Biochemist: What is the target, and where does the binder sit?

Structural biologist: It is HapK, a bacterial REDY-like protein. Our nanobody covers a helical stretch and the neighbouring strands. Structures and binding effects alike come from evaluating computer models, not from measurement.

Biochemist: The target sequence is MPIVRFVFAALKPGVSAADYERFEREVDYVTAARLKTIVSYRTHRITETGAGLSGGPWDYVERIEVTDRAAYEVELALAGKELIDELYEKYLDKSKTVSVWSELVEP

The starting nanobody is QVQLQESGGGSVQAGGSLRLSCVASGSDFSIYNMDWYRQAPGKQRELVAGISSEDVTVYGDFVKGRFTISRDNAKNTVYLQMDSLKPEDTAVYYCAAGIFRDPDDIEIYWGHGTQVTVSS

This is the structural model for those sequences.
Amino acid sequence: MPIVRFVFAALKPGVSAADYERFEREVDYVTAARLKTIVSYRTHRITETGAGLSGGPWDYVERIEVTDRAAYEVELALAGKELIDELYEKYLDKSKTVSVWSELVEP
Amino acid sequence: QVQLQESGGGSVQAGGSLRLSCVASGSDFSIYNMDWYRQAPGKQRELVAGISSEDVTVYGDFVKGRFTISRDNAKNTVYLQMDSLKPEDTAVYYCAAGIFRDPDDIEIYWGHGTQVTVSS
Repeated sequence: MPIVRFVFAALKPGVSAADYERFEREVDYVTAARLKTIVSYRTHRITETGAGLSGGPWDYVERIEVTDRAAYEVELALAGKELIDELYEKYLDKSKTVSVWSELVEP
Repeated sequence: QVQLQESGGGSVQAGGSLRLSCVASGSDFSIYNMDWYRQAPGKQRELVAGISSEDVTVYGDFVKGRFTISRDNAKNTVYLQMDSLKPEDTAVYYCAAGIFRDPDDIEIYWGHGTQVTVSS
């Protein structure tokens, strides 16, 4: 059963999307690939919202598939703290970040 | 706030065993993930083992089944049983208490460390 965390994130005012996406490719994706509990980590740029929604607060959605939620949270303490602090210091508005945990609804 | 005190370090011959303990105080121990990290001179601190508040465990790849982490919430204590010790396990071992809060808030507290020395 795939266990997936979706994270909805917004850039800080004035932050370059290209700079953030470079950080994702060069730092976040590389770090995530080394972690035991992360099966897949990808960031999606939101290009449009459905009809009737004018500008939601988010610019990106991240899909993080993990082996086990509790194991992932244990591993994140070492591997993630400095990275997450840098993300919110430089790129993302932490006050707008929301997340959900999900399981796949099988066909 | 969480205060952590490690014990059980010392010197041992290769192939030997040690049991580390870490006692937590100051806060509700049962909600924290508890970890053991180690740092050898000139190297970065690395995760040895972790145990969640729900007893889910994670081990560093170098452990290869030689170490076992456990916790006793009634005693506010986390243990690391270290068997089949090798000279490359020589390091200062640190206890850590951490909690992850959605969306991306990580809180971590560190102990003072205990020396483990493994002679060849």

How are they numbered?

Structural biologist: Sequentially along each chain, with no antibody scheme. Edits are always in the binder, and each round is compared with the parent, the best design so far.

Biochemist: In round one, how does P103->K/D104->M alter predicted recognition?

Structural biologist: It worsens greatly, and no reliable pose emerges. In the parent's CDR3, P103 packs against target T97 and V98, and its backbone hydrogen-bonds to target R5. D104 forms a salt bridge with that arginine and a hydrogen bond with target Y88. Losing an acid and adding a lysine probably suits this basic patch poorly.

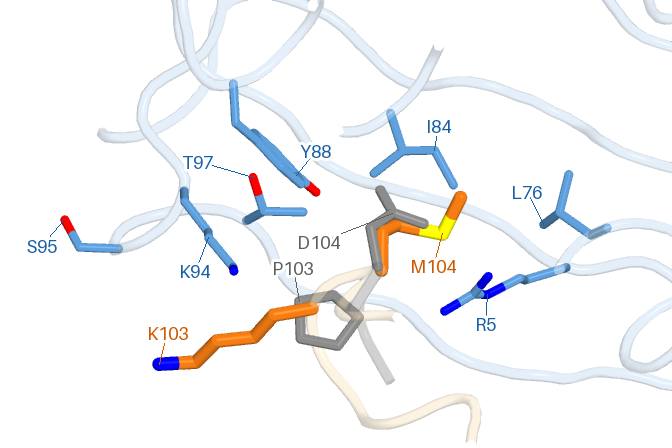
P103->K/D104->M near target R5, Y88 and T97, with old side chains gray, new ones orange and target residues blue. Only one of the repeated predictions is pictured each time, with dashes for its possible hydrogen bonds; a bond that most other predictions lack is treated as absent in the text.

Biochemist: How would you classify predicted binding after V58->F/F100->R/D104->Y?

Structural biologist: Sharply decreased, with no dependable placement. V58, in CDR2, rests on target A71 and V74, while F100, in CDR3, lies against target R5, E73 and L76. Phenylalanine may crowd the helix, and the other edits make the loop more positive near R5.

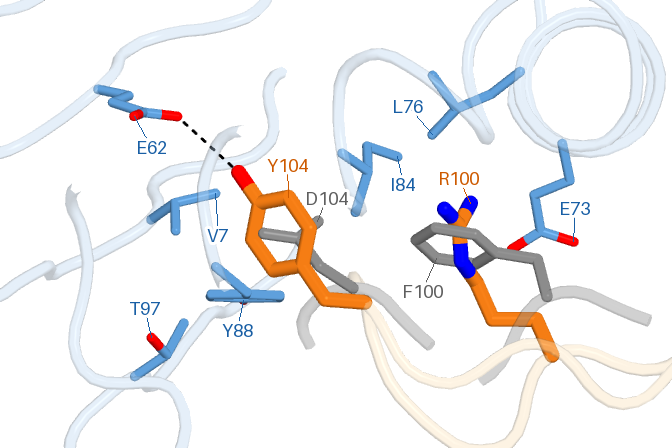
F100->R and D104->Y beside target E73, L76 and Y88.

Biochemist: Is binding predicted to be tighter or looser after N33->Y/D35->Y/V56->F?

Structural biologist: Much looser, and the docking becomes uncertain. In CDR1, N33 packs on target V74, and D35 just grazes V74 and A77. V56, in CDR2, covers target A70 and A71. These aromatic replacements may be too bulky for such a close approach to the helix.

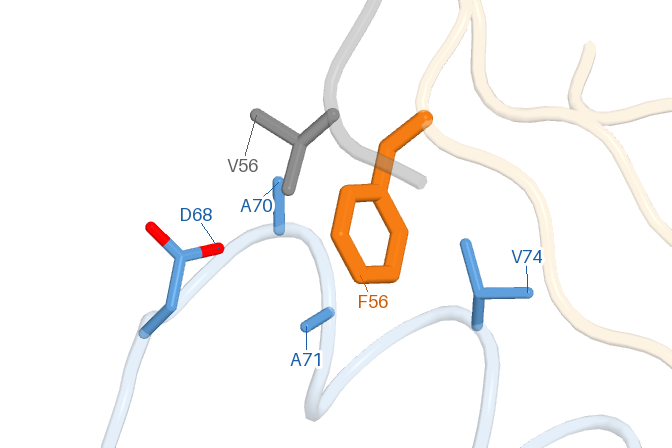
V56->F beside target A70, A71 and V74.

Biochemist: Is F100->L/P103->D expected to increase affinity?

Structural biologist: No, a large decrease is expected. Leucine keeps position 100 hydrophobic, whereas aspartate removes the proline ring that lies on the target's T97 and V98. Proline also restrains the backbone, so the loop may lose its shape, but without a trustworthy pose that is conjecture.

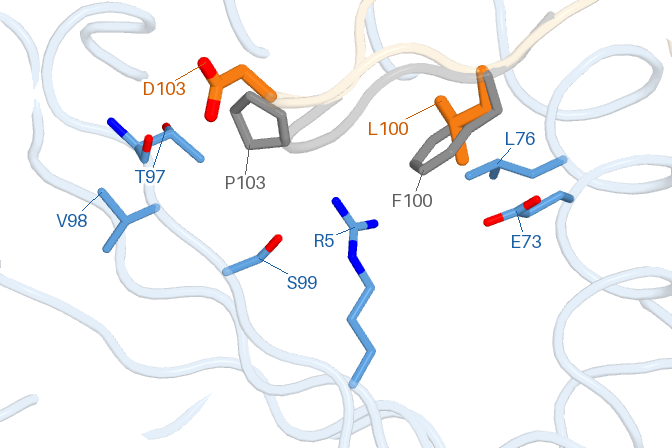
F100->L/P103->D with target R5, E73, T97 and V98.

Biochemist: Does Y59->L/D102->E/D105->F lose affinity in the model?

Structural biologist: Yes, affinity is lost. CDR2 position 59 keeps its backbone hydrogen bond to target K36. In CDR3, D102 pairs with target R5 and R69 and hydrogen-bonds to S99. Glutamate keeps R5 and S99 and reaches the target's W101, but gives up R69 and approaches the like-charged E73. F105 makes no lasting contact, forfeiting the aspartate's salt bridge to target K94, which is a plausible cost.

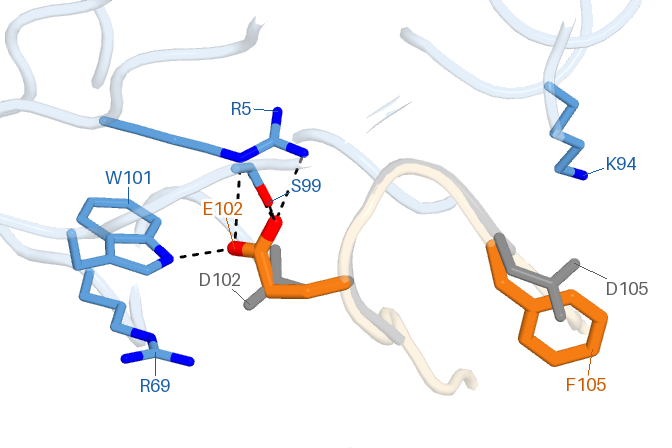
D102->E and D105->F with target R5, R69, K94 and W101.

Biochemist: What does D35->P/D104->H/I106->Q do to predicted recognition?

Structural biologist: It deteriorates badly, leaving the binding mode unresolved. I106, in CDR3, packs against target L76, A77 and K81, a surface that probably prefers hydrocarbon to an amide. Histidine cannot supply D104's negative charge, and proline may distort the binder's own strand.

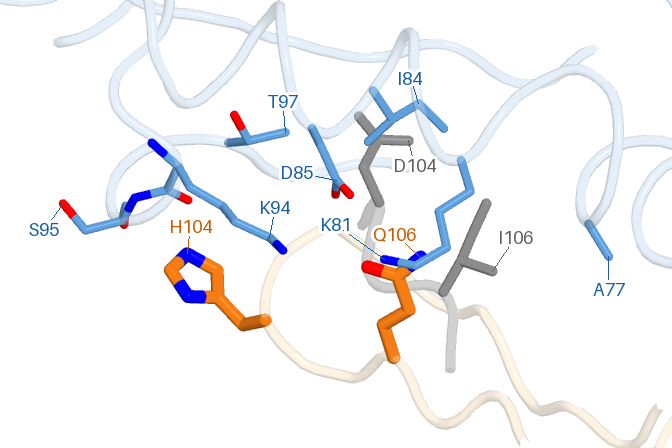
D104->H and I106->Q, laid onto the parent's pose, near target A77, K81, I84 and K94.

Biochemist: Is computed binding increased, decreased or unchanged with D102->L/I106->R?

Structural biologist: Greatly decreased, with no credible complex. Leucine can make none of D102's polar links to target R5, R69 and S99. Arginine brings positive charge where I106 lies against target K81. Either mismatch could be responsible.

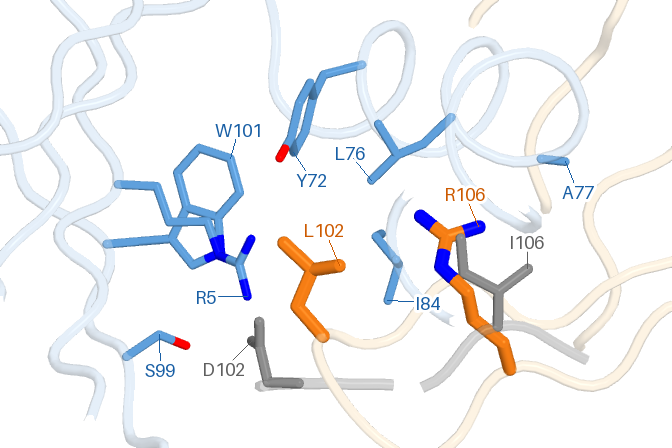
D102->L/I106->R, superposed on the parent's pose, with target R5, L76, A77 and S99.

Biochemist: Would you predict tighter or looser binding after N33->L/I106->E?

Structural biologist: Far looser; the model cannot settle on an orientation. On paper, leucine suits target V74 and glutamate complements target K81. But I106 also covers the target's L76 and A77, and burying a carboxylate there could cost more than a salt bridge repays.

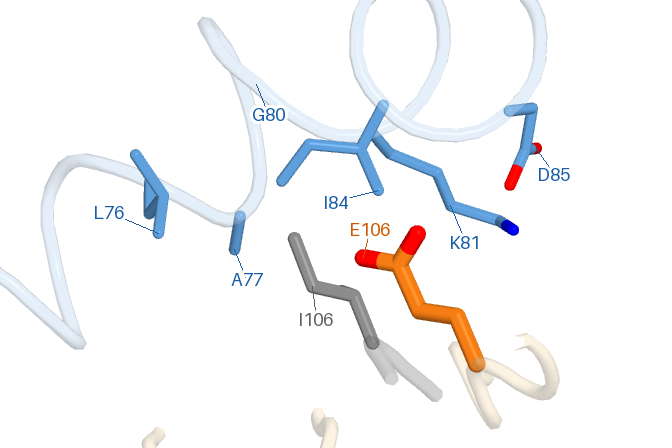
I106->E, placed on the parent's pose, among target L76, A77, K81 and I84.

Biochemist: Should we expect higher affinity from P103->G/D104->F/I108->R?

Structural biologist: No, a steep fall is expected, and the pose is unreliable. Glycine frees the backbone that proline restrains, and phenylalanine cannot pair with target R5. I108, in CDR3, packs on target A77 and K81, where arginine risks repulsion.

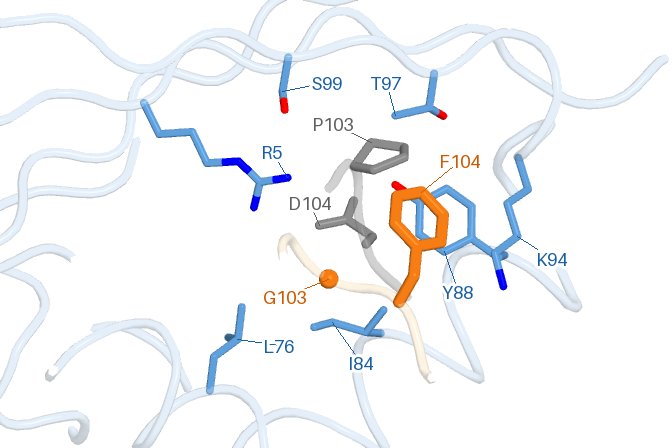
P103->G and D104->F near target R5, Y88 and T97.

Biochemist: Is I106->S/I108->L predicted to lose affinity?

Structural biologist: Yes, heavily, and no convincing arrangement remains. Both isoleucines lie against the target helix at A77 and K81. Serine removes most of that nonpolar surface at 106, and leucine changes the branching at 108. I suspect the serine more, though neither edit is isolated.

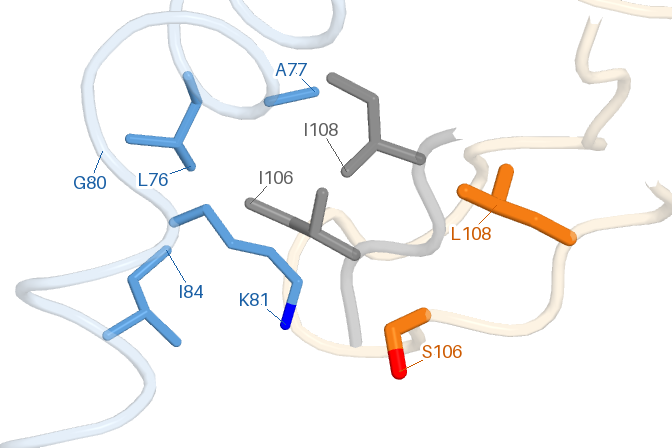
I106->S/I108->L against target L76, A77 and K81.

Biochemist: How does modelled recognition respond to F100->R/D104->N?

Structural biologist: It becomes much worse, with the nanobody's position in doubt. Asparagine preserves D104's size and can still hydrogen-bond, but cannot form the salt bridge to target R5. That hints that charge matters, although arginine replacing F100 beside the same target residue could also explain it.

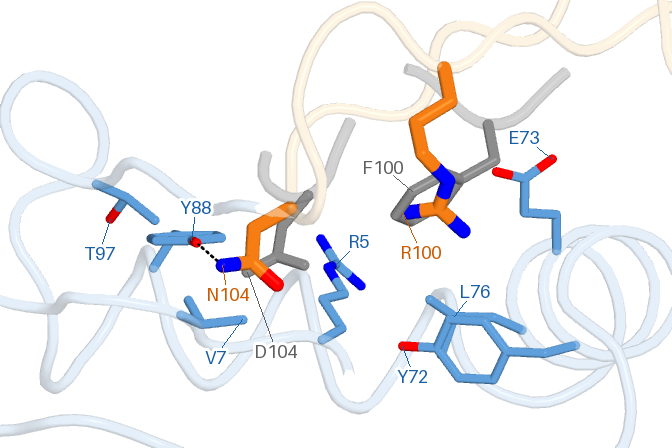
F100->R/D104->N with target R5, E73 and Y88.

Biochemist: Which way does predicted binding go with V56->L/D102->E/I106->T?

Structural biologist: Down, by a wide margin, and the interface is ill defined. Leucine adds bulk against target A70 and A71, and glutamate lengthens the acid facing target R5. Threonine keeps I106's branching but is smaller and more polar, which may weaken packing on target L76 and A77.

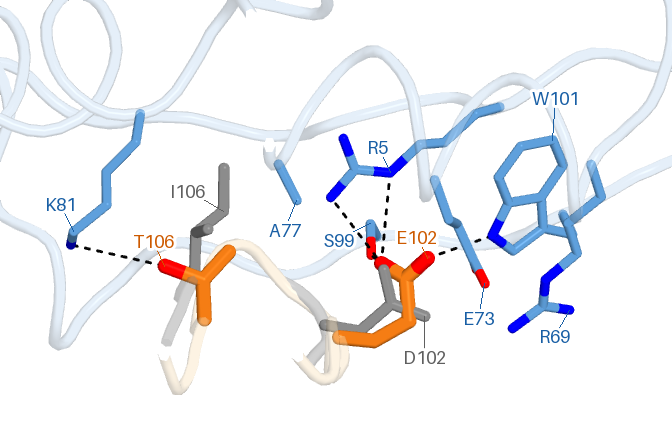
D102->E and I106->T near target R5, R69, A77 and K81.

Biochemist: Tighter or looser in the model after N33->R/V56->K/P103->Y?

Structural biologist: Considerably looser, with no well-supported pose. Long, charged side chains replace compact ones facing the target's nonpolar A70, A71 and V74. Tyrosine, meanwhile, may not fit where proline meets target T97 and V98.

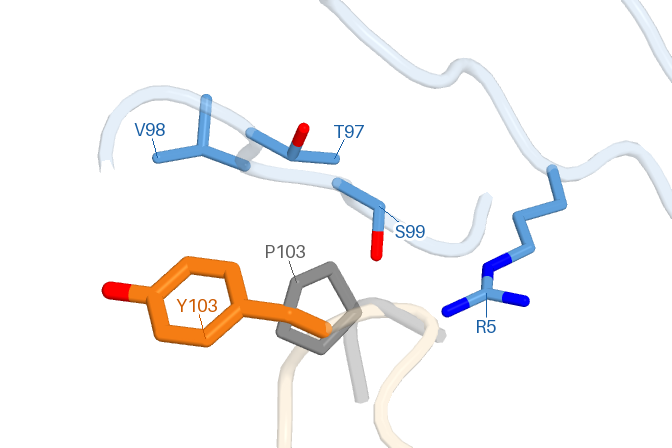
P103->Y beside target R5, T97, V98 and S99.

Biochemist: Is an affinity gain expected from Y59->K/F100->A?

Structural biologist: No, a major loss is expected, and the docking is doubtful. Y59 bonds to target K36 through its backbone, which lysine could still do, but at the price of bringing like charges together. Alanine removes F100's ring and may leave a gap beside target E73 and L76.

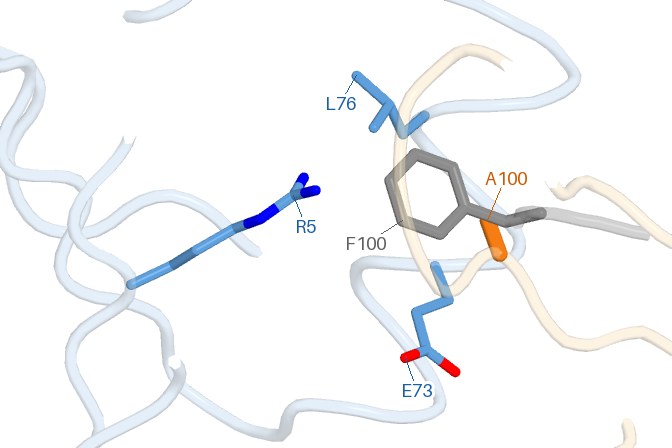
F100->A beside target R5, E73 and L76.

Biochemist: Does I51->Y/D102->E give up any predicted affinity?

Structural biologist: No, it gains affinity and becomes the parent. I51, in CDR2, only brushes target V74, and tyrosine has no persistent target contact. E102 keeps the R5 salt bridge and S99 hydrogen bond and adds a hydrogen bond to target W101, though it loses R69 and nears E73. Binder I106 gains a backbone hydrogen bond to target K81. These new bonds may help, but D102->E also appears in two poorer variants, so it cannot take the credit alone.

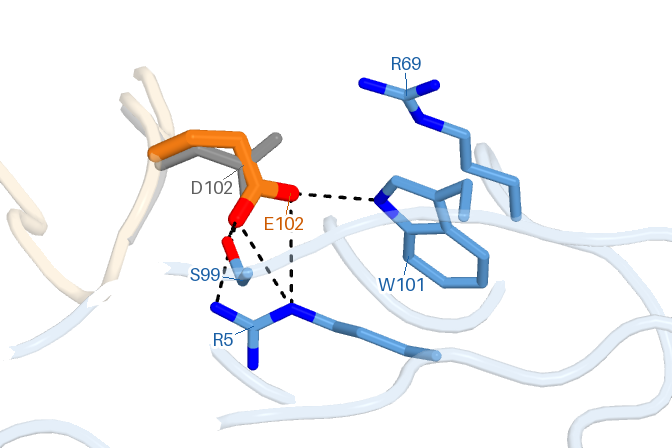
D102->E with target R5, R69, S99 and W101.

Biochemist: On that parent, how does D35->E/D55->G/F100->L alter predicted recognition?

Structural biologist: It improves greatly, and these edits are kept too. The longer E35 packs on target V74, which aspartate hardly reaches. CDR2 position 55 has no stable target contact before or after. L100 keeps contact with target E73 but leaves R5 and L76. Binder P103 gains a backbone hydrogen bond to target S99, and I106 now packs on target G80. E102 loses its links to target R5 and W101, but also its unfavourable closeness to E73.

The smaller leucine may let CDR3 settle differently. Since F100->L fares badly alongside P103->D, however, any benefit seems to depend on its company.

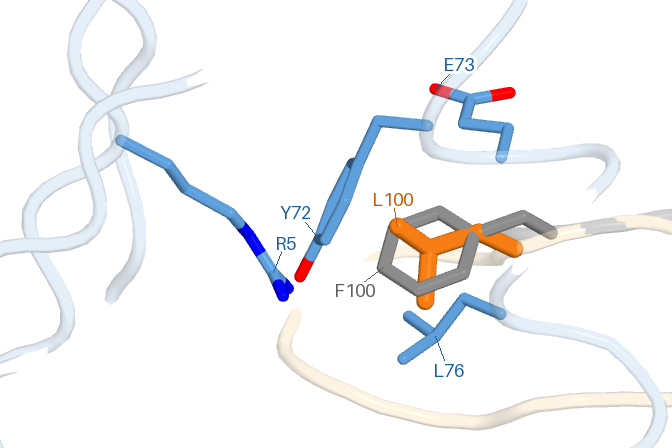
F100->L with target R5, Y72, E73 and L76.

Biochemist: Which design is best overall?

Structural biologist: That one, carrying D35->E/I51->Y/D55->G/F100->L/D102->E. It is predicted to bind far better than the start, with a confidently modelled interface. Its sequence is QVQLQESGGGSVQAGGSLRLSCVASGSDFSIYNMEWYRQAPGKQRELVAGYSSEGVTVYGDFVKGRFTISRDNAKNTVYLQMDSLKPEDTAVYYCAAGILREPDDIEIYWGHGTQVTVSS

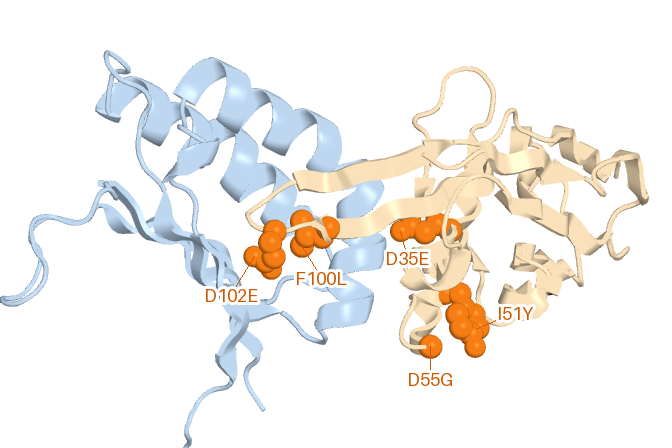
The whole final complex, with the target pale blue, the binder pale orange and side chains that differ from the start as orange spheres.

Biochemist: So what does this target want from a binder?

Structural biologist: The predictions favour nonpolar packing along its helix, flanked by acids facing its basic residues. Binder I106 and I108 cover the region around target A77 and K81, and compact V56 and V58 fit against target A70, A71 and V74. Framework Y37, R45 and W110 gather around target L78. Binder D104 pairs with target R5 and Y88, D105 with K94, and D61 with K36, while P103 offers backbone hydrogen bonds to target R5 and S99.

The best design also has hydrophobic leucine at 100 and glutamate at 35 and 102. The models argue against polar or charged residues at 106, losing the acid at 104, replacing the proline at 103, and putting arginine or alanine at 100. Bulky or positive side chains facing the helix also fare poorly. Every round combines edits, so these preferences are inferred from patterns across the variants.